Student: The target is a molybdenum cofactor oxidoreductase dimerisation domain-containing protein from Coriobacteriia: MIGTVLGMVGKEVILKGYAQDFDSAIDSMQFSSDLGQTWTEYPVNHVDEDSNVNWEYSFVPEQVGRYEILIRAVDRNGAVTPEPAHAYVDVREDVEL

The starting design is an 83-residue minibinder: LEKLKLIIIFYYINKNGDLTVNYFYEGEDLTKEEEKEIDEFIKEMVEEIVLRYEELREKKGGPVTDEEMEELIKDVVREFLNR

A model of the two together, with the target as the first chain:
Amino acid sequence: MIGTVLGMVGKEVILKGYAQDFDSAIDSMQFSSDLGQTWTEYPVNHVDEDSNVNWEYSFVPEQVGRYEILIRAVDRNGAVTPEPAHAYVDVREDVEL
Amino acid sequence: LEKLKLIIIFYYINKNGDLTVNYFYEGEDLTKEEEKEIDEFIKEMVEEIVLRYEELREKKGGPVTDEEMEELIKDVVREFLNR
Repeated sequence: MIGTVLGMVGKEVILKGYAQDFDSAIDSMQFSSDLGQTWTEYPVNHVDEDSNVNWEYSFVPEQVGRYEILIRAVDRNGAVTPEPAHAYVDVREDVEL
Repeated sequence: LEKLKLIIIFYYINKNGDLTVNYFYEGEDLTKEEEKEIDEFIKEMVEEIVLRYEELREKKGGPVTDEEMEELIKDVVREFLNR
């Protein structure tokens, strides 16, 4: 697994990124911390006519462990990415991060 | 490249300012050779993002802001897609 994010219990973990849909403009980004059972939606602002987005997702982990965050884009037609991207977060108690 | 439907790039900057970039892509009916070509293309794009980040950080002598990082990524992606 490449590029694991480091986090600390009780501290906000922030994931940042970029997305581009080549078929249709992205309307929102969705994130899941429960392997796709529920999704949090972050609408994107289309002030400009850009079809791409810079996105940010955050959460506060309450236990040590490895978290798997699913990431997908929703386009203007409501279509979602068939397979989500996976980000891995290693959460520890050591405050020396 | 014309079969590429989606790119997601996400990144992490550690306490020392080291940038790690990850990517995901989706394509339509990709052959193994097409997957390799797209993967190499995006890997080169990501390497350019890292290089520009390091150059900007060195030029400023301080942290790269969120706005600077967002613009940097957007510029690199646009340039690579226009090649």

How does it sit?

Tutor: The structures and every shift in binding are computed, with nothing measured. The binder's first strand pairs with the backbone of target Lys16, Tyr18, Gln20 and Phe22. Its second strand meets target Gly3, Pro82, Pro84 and Ala85, while its second helix covers target Tyr18 and Phe22.

Student: What happens when the binder has glycine in place of Leu6, phenylalanine in place of Ile9, glycine in place of Thr20 and aspartate in place of Phe24?

Tutor: Predicted binding is weaker. The glycines give up packing against target Asp21, Thr81 and Gly3, and aspartate misses target Pro84, which probably loosens the fit. Phenylalanine keeps isoleucine's contacts.

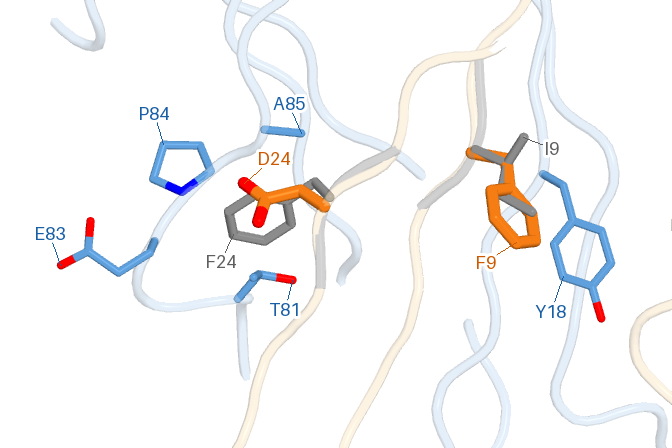
Phenylalanine in place of Ile9 and aspartate in place of Phe24, old side chains gray and new orange, with target residues including Tyr18 and Pro84 blue. These views use one predicted model apiece and draw its polar contacts as dashes; the discussion ignores those that don't recur across predictions.

Student: And proline in place of Leu6, leucine in place of Ile8, glutamate in place of Lys15 and lysine in place of Glu54?

Tutor: This design is predicted to diminish binding greatly. Proline only grazes target Asp21 and Thr81 and, lacking an amide hydrogen, may distort the strand. Leucine shifts from target Ile71 to Ala19.

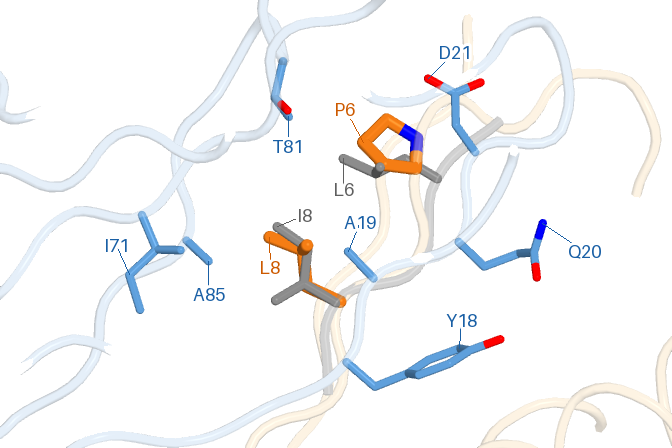
Leucine in place of Ile8 and proline in place of Leu6, near target Ala19, Asp21 and Ile71.

Student: What about serine in place of Tyr12, serine in place of Asp66, arginine in place of Glu70 and alanine in place of Lys74?

Tutor: Predicted binding weakens. Position 12 loses target Leu6, and position 66 trades its salt bridge with target Lys16 for a hydrogen bond. Either could matter.

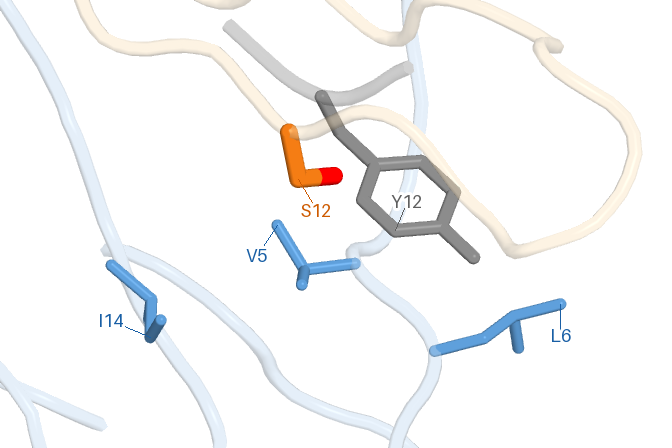
Serine in place of Tyr12, near target Val5 and Leu6.

Student: How about leucine in place of Ile7, histidine in place of Phe24 and isoleucine in place of Glu26?

Tutor: These swaps are predicted to boost binding, so this becomes the parent sequence, the base for further swaps. Histidine preserves ring packing against target Pro84 and Ala85 while hydrogen bonding to the backbone of target Glu83. Isoleucine spreads across target Thr81 to Glu83. Both may help, while leucine keeps the old contacts.

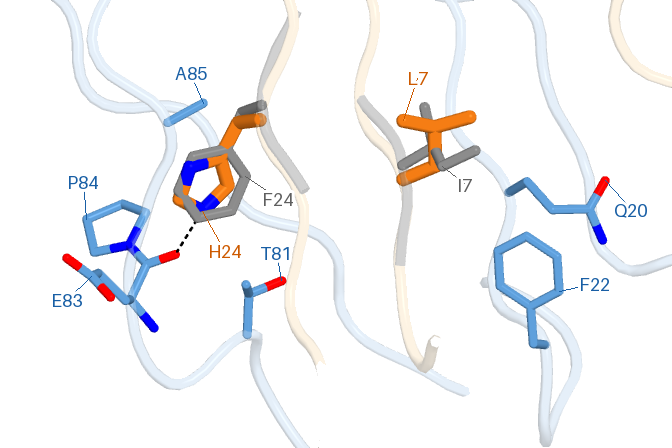
Histidine in place of Phe24 and leucine in place of Ile7, near target Glu83 and Phe22.

Student: And phenylalanine in place of both Leu4 and Leu7, with tyrosine in place of His24?

Tutor: Predicted binding is much weaker. Tyrosine loses the bond to target Glu83. Binder Phe7 reaches target Tyr18 while binder Ile9 stops packing there, suggesting crowding.

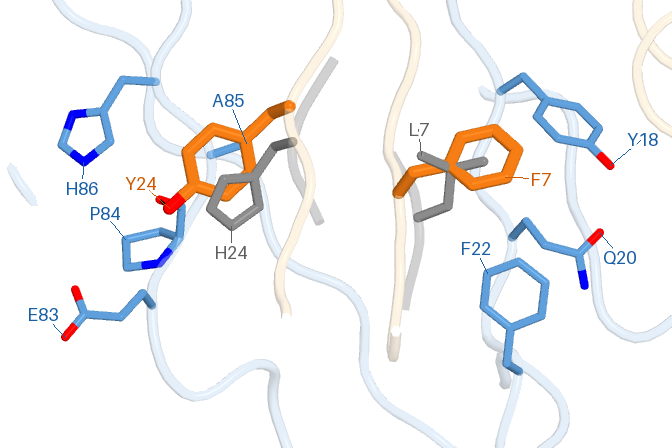
Phenylalanine in place of Leu7 and tyrosine in place of His24, near target Tyr18 and Glu83.

Student: What of tryptophan in place of Phe10, asparagine in place of Ile26, and tyrosine in place of both Glu28 and Lys74?

Tutor: Predicted binding is stronger, making this the parent sequence. The broader tryptophan stays against target Trp55, gaining target Ala85 and losing Ile71. Asparagine hydrogen bonds to the target's Glu83 backbone. Binder Tyr28 and Tyr74 each combine packing with a hydrogen bond, to target Asp23 and Asp48 respectively. No swap can be credited alone.

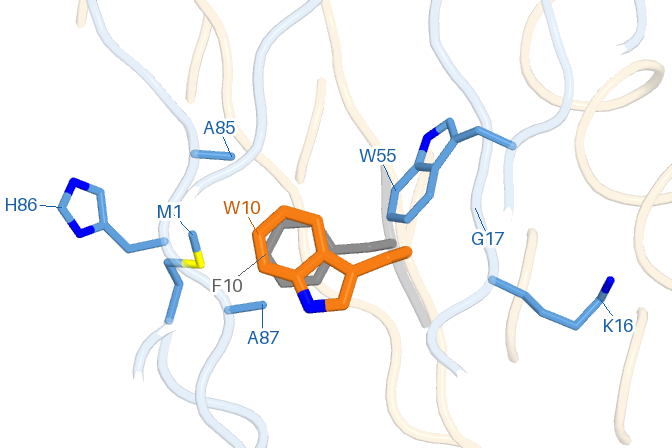
Tryptophan in place of Phe10, near target Trp55 and Ala85.

Student: And glycine in place of Ile9, asparagine in place of His24, aspartate in place of Tyr28 and glutamate in place of Asp66?

Tutor: Predicted binding falls sharply. Glycine keeps the strand pairing but has no side chain to cover target Tyr18. The bonds from positions 24 and 28 to target Glu83 and Asp23 also vanish, probably compounding the loss.

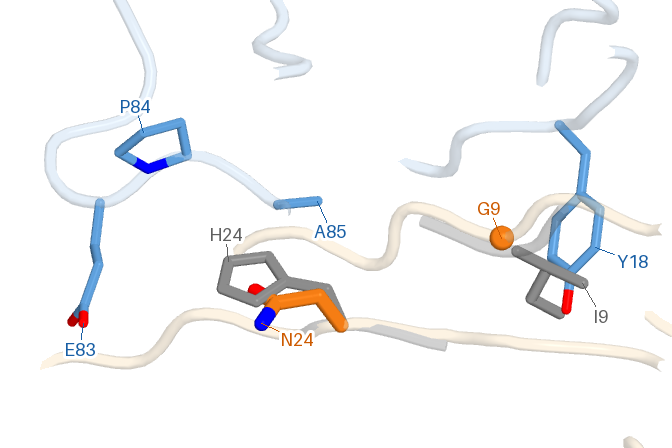
Glycine in place of Ile9 and asparagine in place of His24, near target Tyr18 and Glu83.

Student: What about serine in place of Leu6, glutamine in place of Tyr12 and lysine in place of Arg78?

Tutor: That is predicted to diminish binding. Serine seems too short to fill leucine's space among target Asp21, Ala73 and Thr81, and lysine's new hydrogen bond to target Gln20 does not compensate.

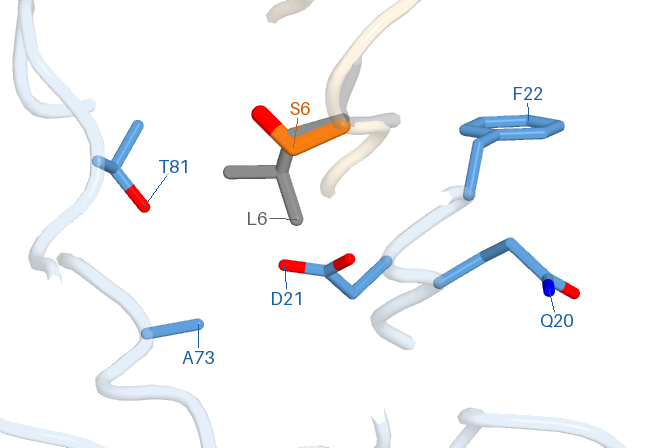
Serine in place of Leu6, near target Asp21, Ala73 and Thr81.

Student: Suppose glutamine in place of Tyr12 comes with serine in place of Lys15 and isoleucine in place of Val21?

Tutor: Predicted binding is about the same, so the parent sequence stays. Glutamine keeps target Val5 and bonds to the target's Leu6 backbone, while the others add backbone bonds to target Leu97 and Met1. Glutamine seems tolerable, which points toward position 6 in the previous design.

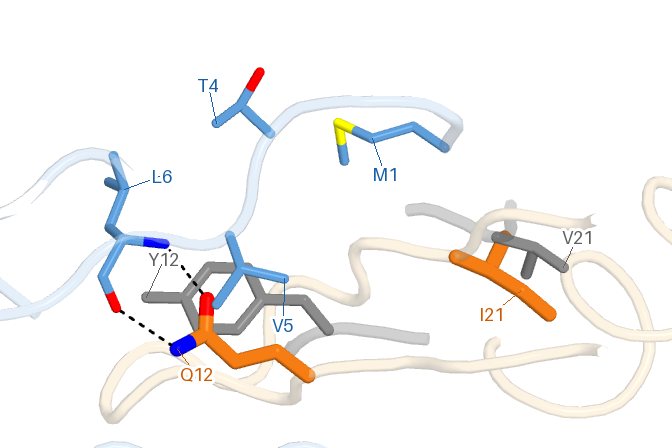
Glutamine in place of Tyr12 and isoleucine in place of Val21, near target Leu6 and Met1.

Student: And serine in place of Leu6, histidine in place of Tyr12 and serine in place of Asn82?

Tutor: Here predicted binding is weaker. Position 6 again loses its packing, a likely cause, and histidine misses target Leu6. Position 82 makes no lasting contact either way.

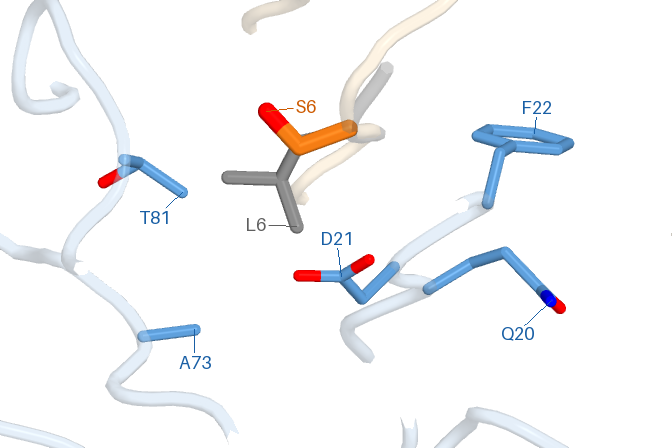
Serine in place of Leu6, beside target Asp21 and Thr81.

Student: How about serine in place of Leu6, glutamine in place of both Tyr12 and Asn26, and aspartate in place of Glu40?

Tutor: Weaker binding is predicted again. Besides serine's poor reach, position 26 exchanges its bond to target Glu83 for contact with target Pro82.

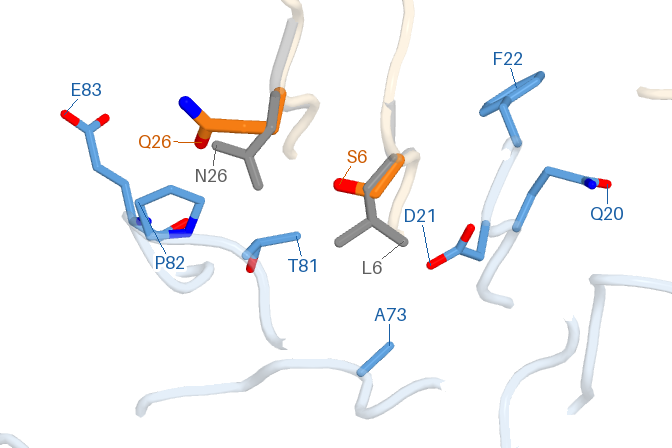
Serine in place of Leu6 and glutamine in place of Asn26, near target Thr81, Pro82 and Glu83.

Student: What of isoleucine in place of Leu4, glutamine in place of Leu6, leucine in place of Lys15 and phenylalanine in place of Leu81?

Tutor: Predicted binding hardly changes, and the parent sequence stands. Unlike serine, glutamine lies against target Asp21 and Thr81, hydrogen bonding to the former and to the target's Ala73 backbone. Reach may therefore matter more than greasiness. Positions 4 and 81 still meet target Phe22.

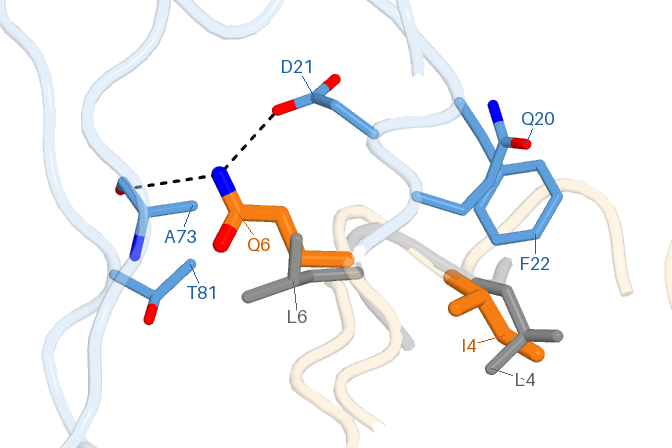
Glutamine in place of Leu6 and isoleucine in place of Leu4, near target Asp21, Phe22 and Ala73.

Student: And phenylalanine in place of Tyr11, leucine in place of Tyr12 and arginine in place of Lys15?

Tutor: Together they are predicted to diminish binding. Phenylalanine retains target Lys16, but leucine loses target Leu6 and arginine leaves target Glu96 and Leu97, perhaps loosening this end.

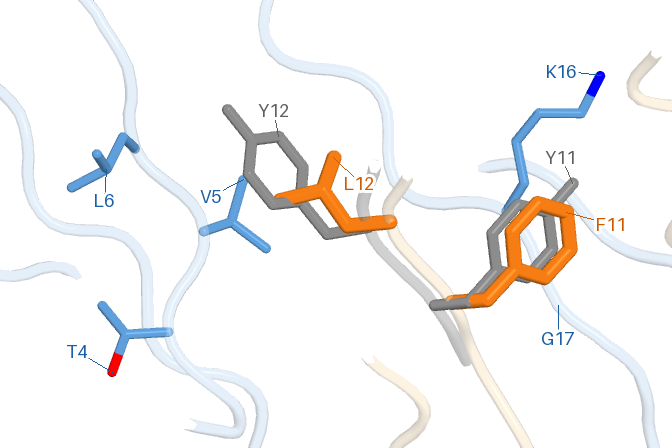
Leucine in place of Tyr12 and phenylalanine in place of Tyr11, near target Leu6 and Lys16.

Student: What about histidine in place of Leu7, valine in place of Tyr23 and glutamine in place of Asp66?

Tutor: Predicted binding is weaker. Neutral glutamine cannot keep the salt bridge to target Lys16. Histidine still touches target Phe22, though its polarity may suit that ring less.

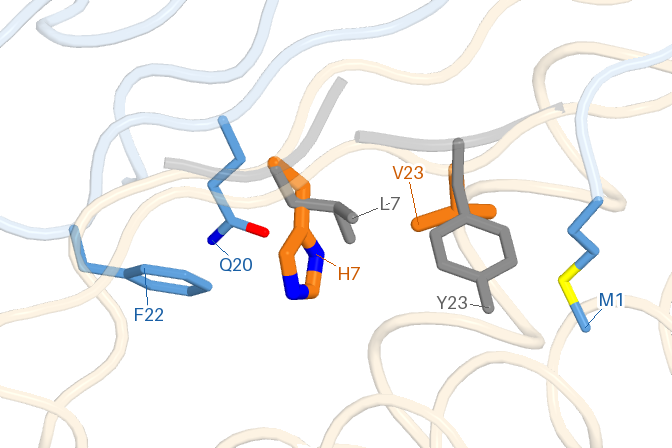
Histidine in place of Leu7 and valine in place of Tyr23, with target Met1, Gln20 and Phe22.

Student: And glutamine in place of Lys5, phenylalanine in place of Ile8 and glycine in place of Asn22?

Tutor: This design weakens predicted binding. Phenylalanine finds new neighbors, including target Ala19 and Met29, but leaves target Trp55 and Ile71. Glycine loses the hydrogen bond to target Gly3. The new contacts apparently cannot replace the old.

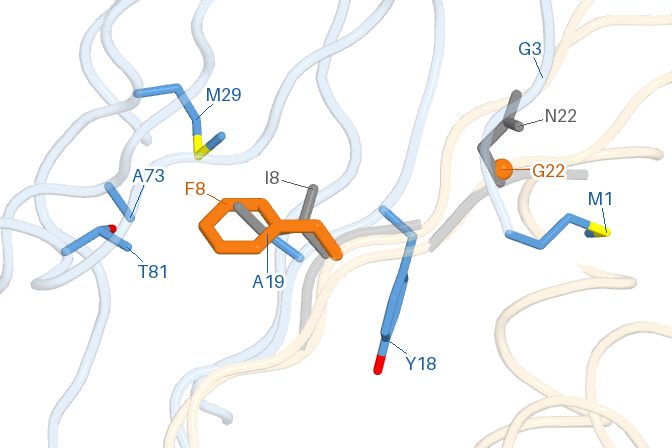
Phenylalanine in place of Ile8 and glycine in place of Asn22, near target Met29 and Gly3.

Student: How about serine in place of Leu6, valine in place of Leu7, arginine in place of Lys15 and phenylalanine in place of Ile73?

Tutor: Binding is predicted to diminish. Valine and phenylalanine keep target Phe22 and Tyr18 respectively, so suspicion falls on serine's lost packing, although binder Tyr74 also loses contacts, as in every design with that serine.

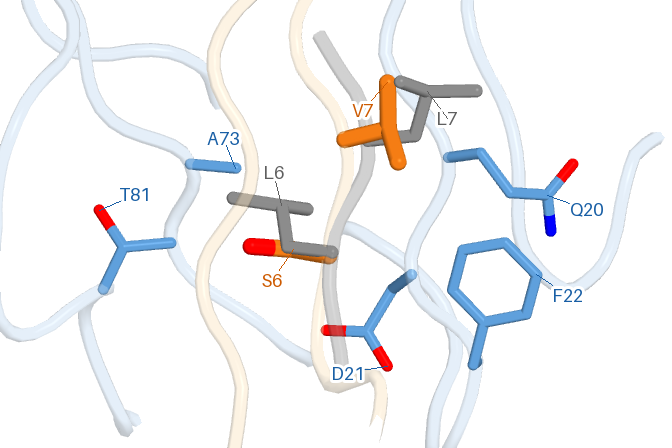
Serine in place of Leu6 and valine in place of Leu7, near target Asp21 and Phe22.

Student: And glutamine in place of both Asn26 and Glu70, serine in place of Thr31 and leucine in place of Ile42?

Tutor: Predicted binding is essentially level, leaving the parent sequence unchanged. The glutamines preserve the bond to target Glu83 and the contact with target Asn54, and the other swaps lie off the interface.

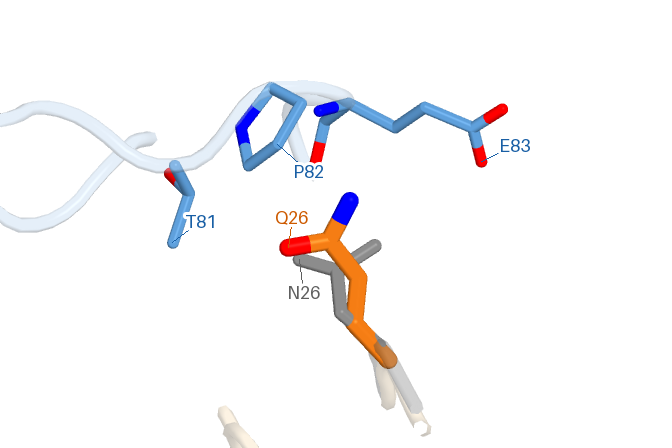
Glutamine in place of Asn26, near target Pro82 and Glu83.

Student: Which design comes out best?

Tutor: The one carrying Leu7, Trp10, His24, Asn26, Tyr28 and Tyr74, with a confidently modelled interface and stronger predicted binding than the start: LEKLKLLIIWYYINKNGDLTVNYHYNGYDLTKEEEKEIDEFIKEMVEEIVLRYEELREKKGGPVTDEEMEELIYDVVREFLNR

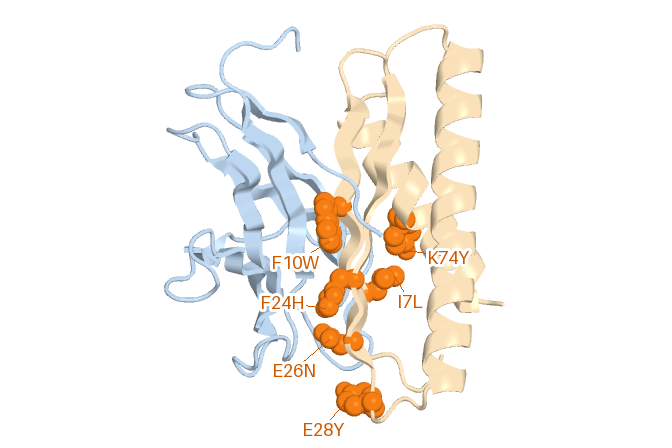
The final complex, target pale blue and binder pale orange, with side chains that differ from the start as orange spheres.

Student: So what does this target want?

Tutor: The predictions favor a strand paired along target Lys16 to Phe22, with side chains that fill the space around it. That means leucine or perhaps glutamine at binder position 6, aliphatic residues at 7 to 9, and a large aromatic at 10 against target Trp55.

Around that core, they favor histidine at 24 and an amide at 26 for the target's Glu83 backbone, tyrosines at 28 and 74 for target Asp23 and Asp48, and aspartate at 66 facing target Lys16. They disfavor glycine, serine or proline at 6, rings at 7 or 8, and glycine where a side chain meets the target. Because the swaps come in groups, each preference remains an inference.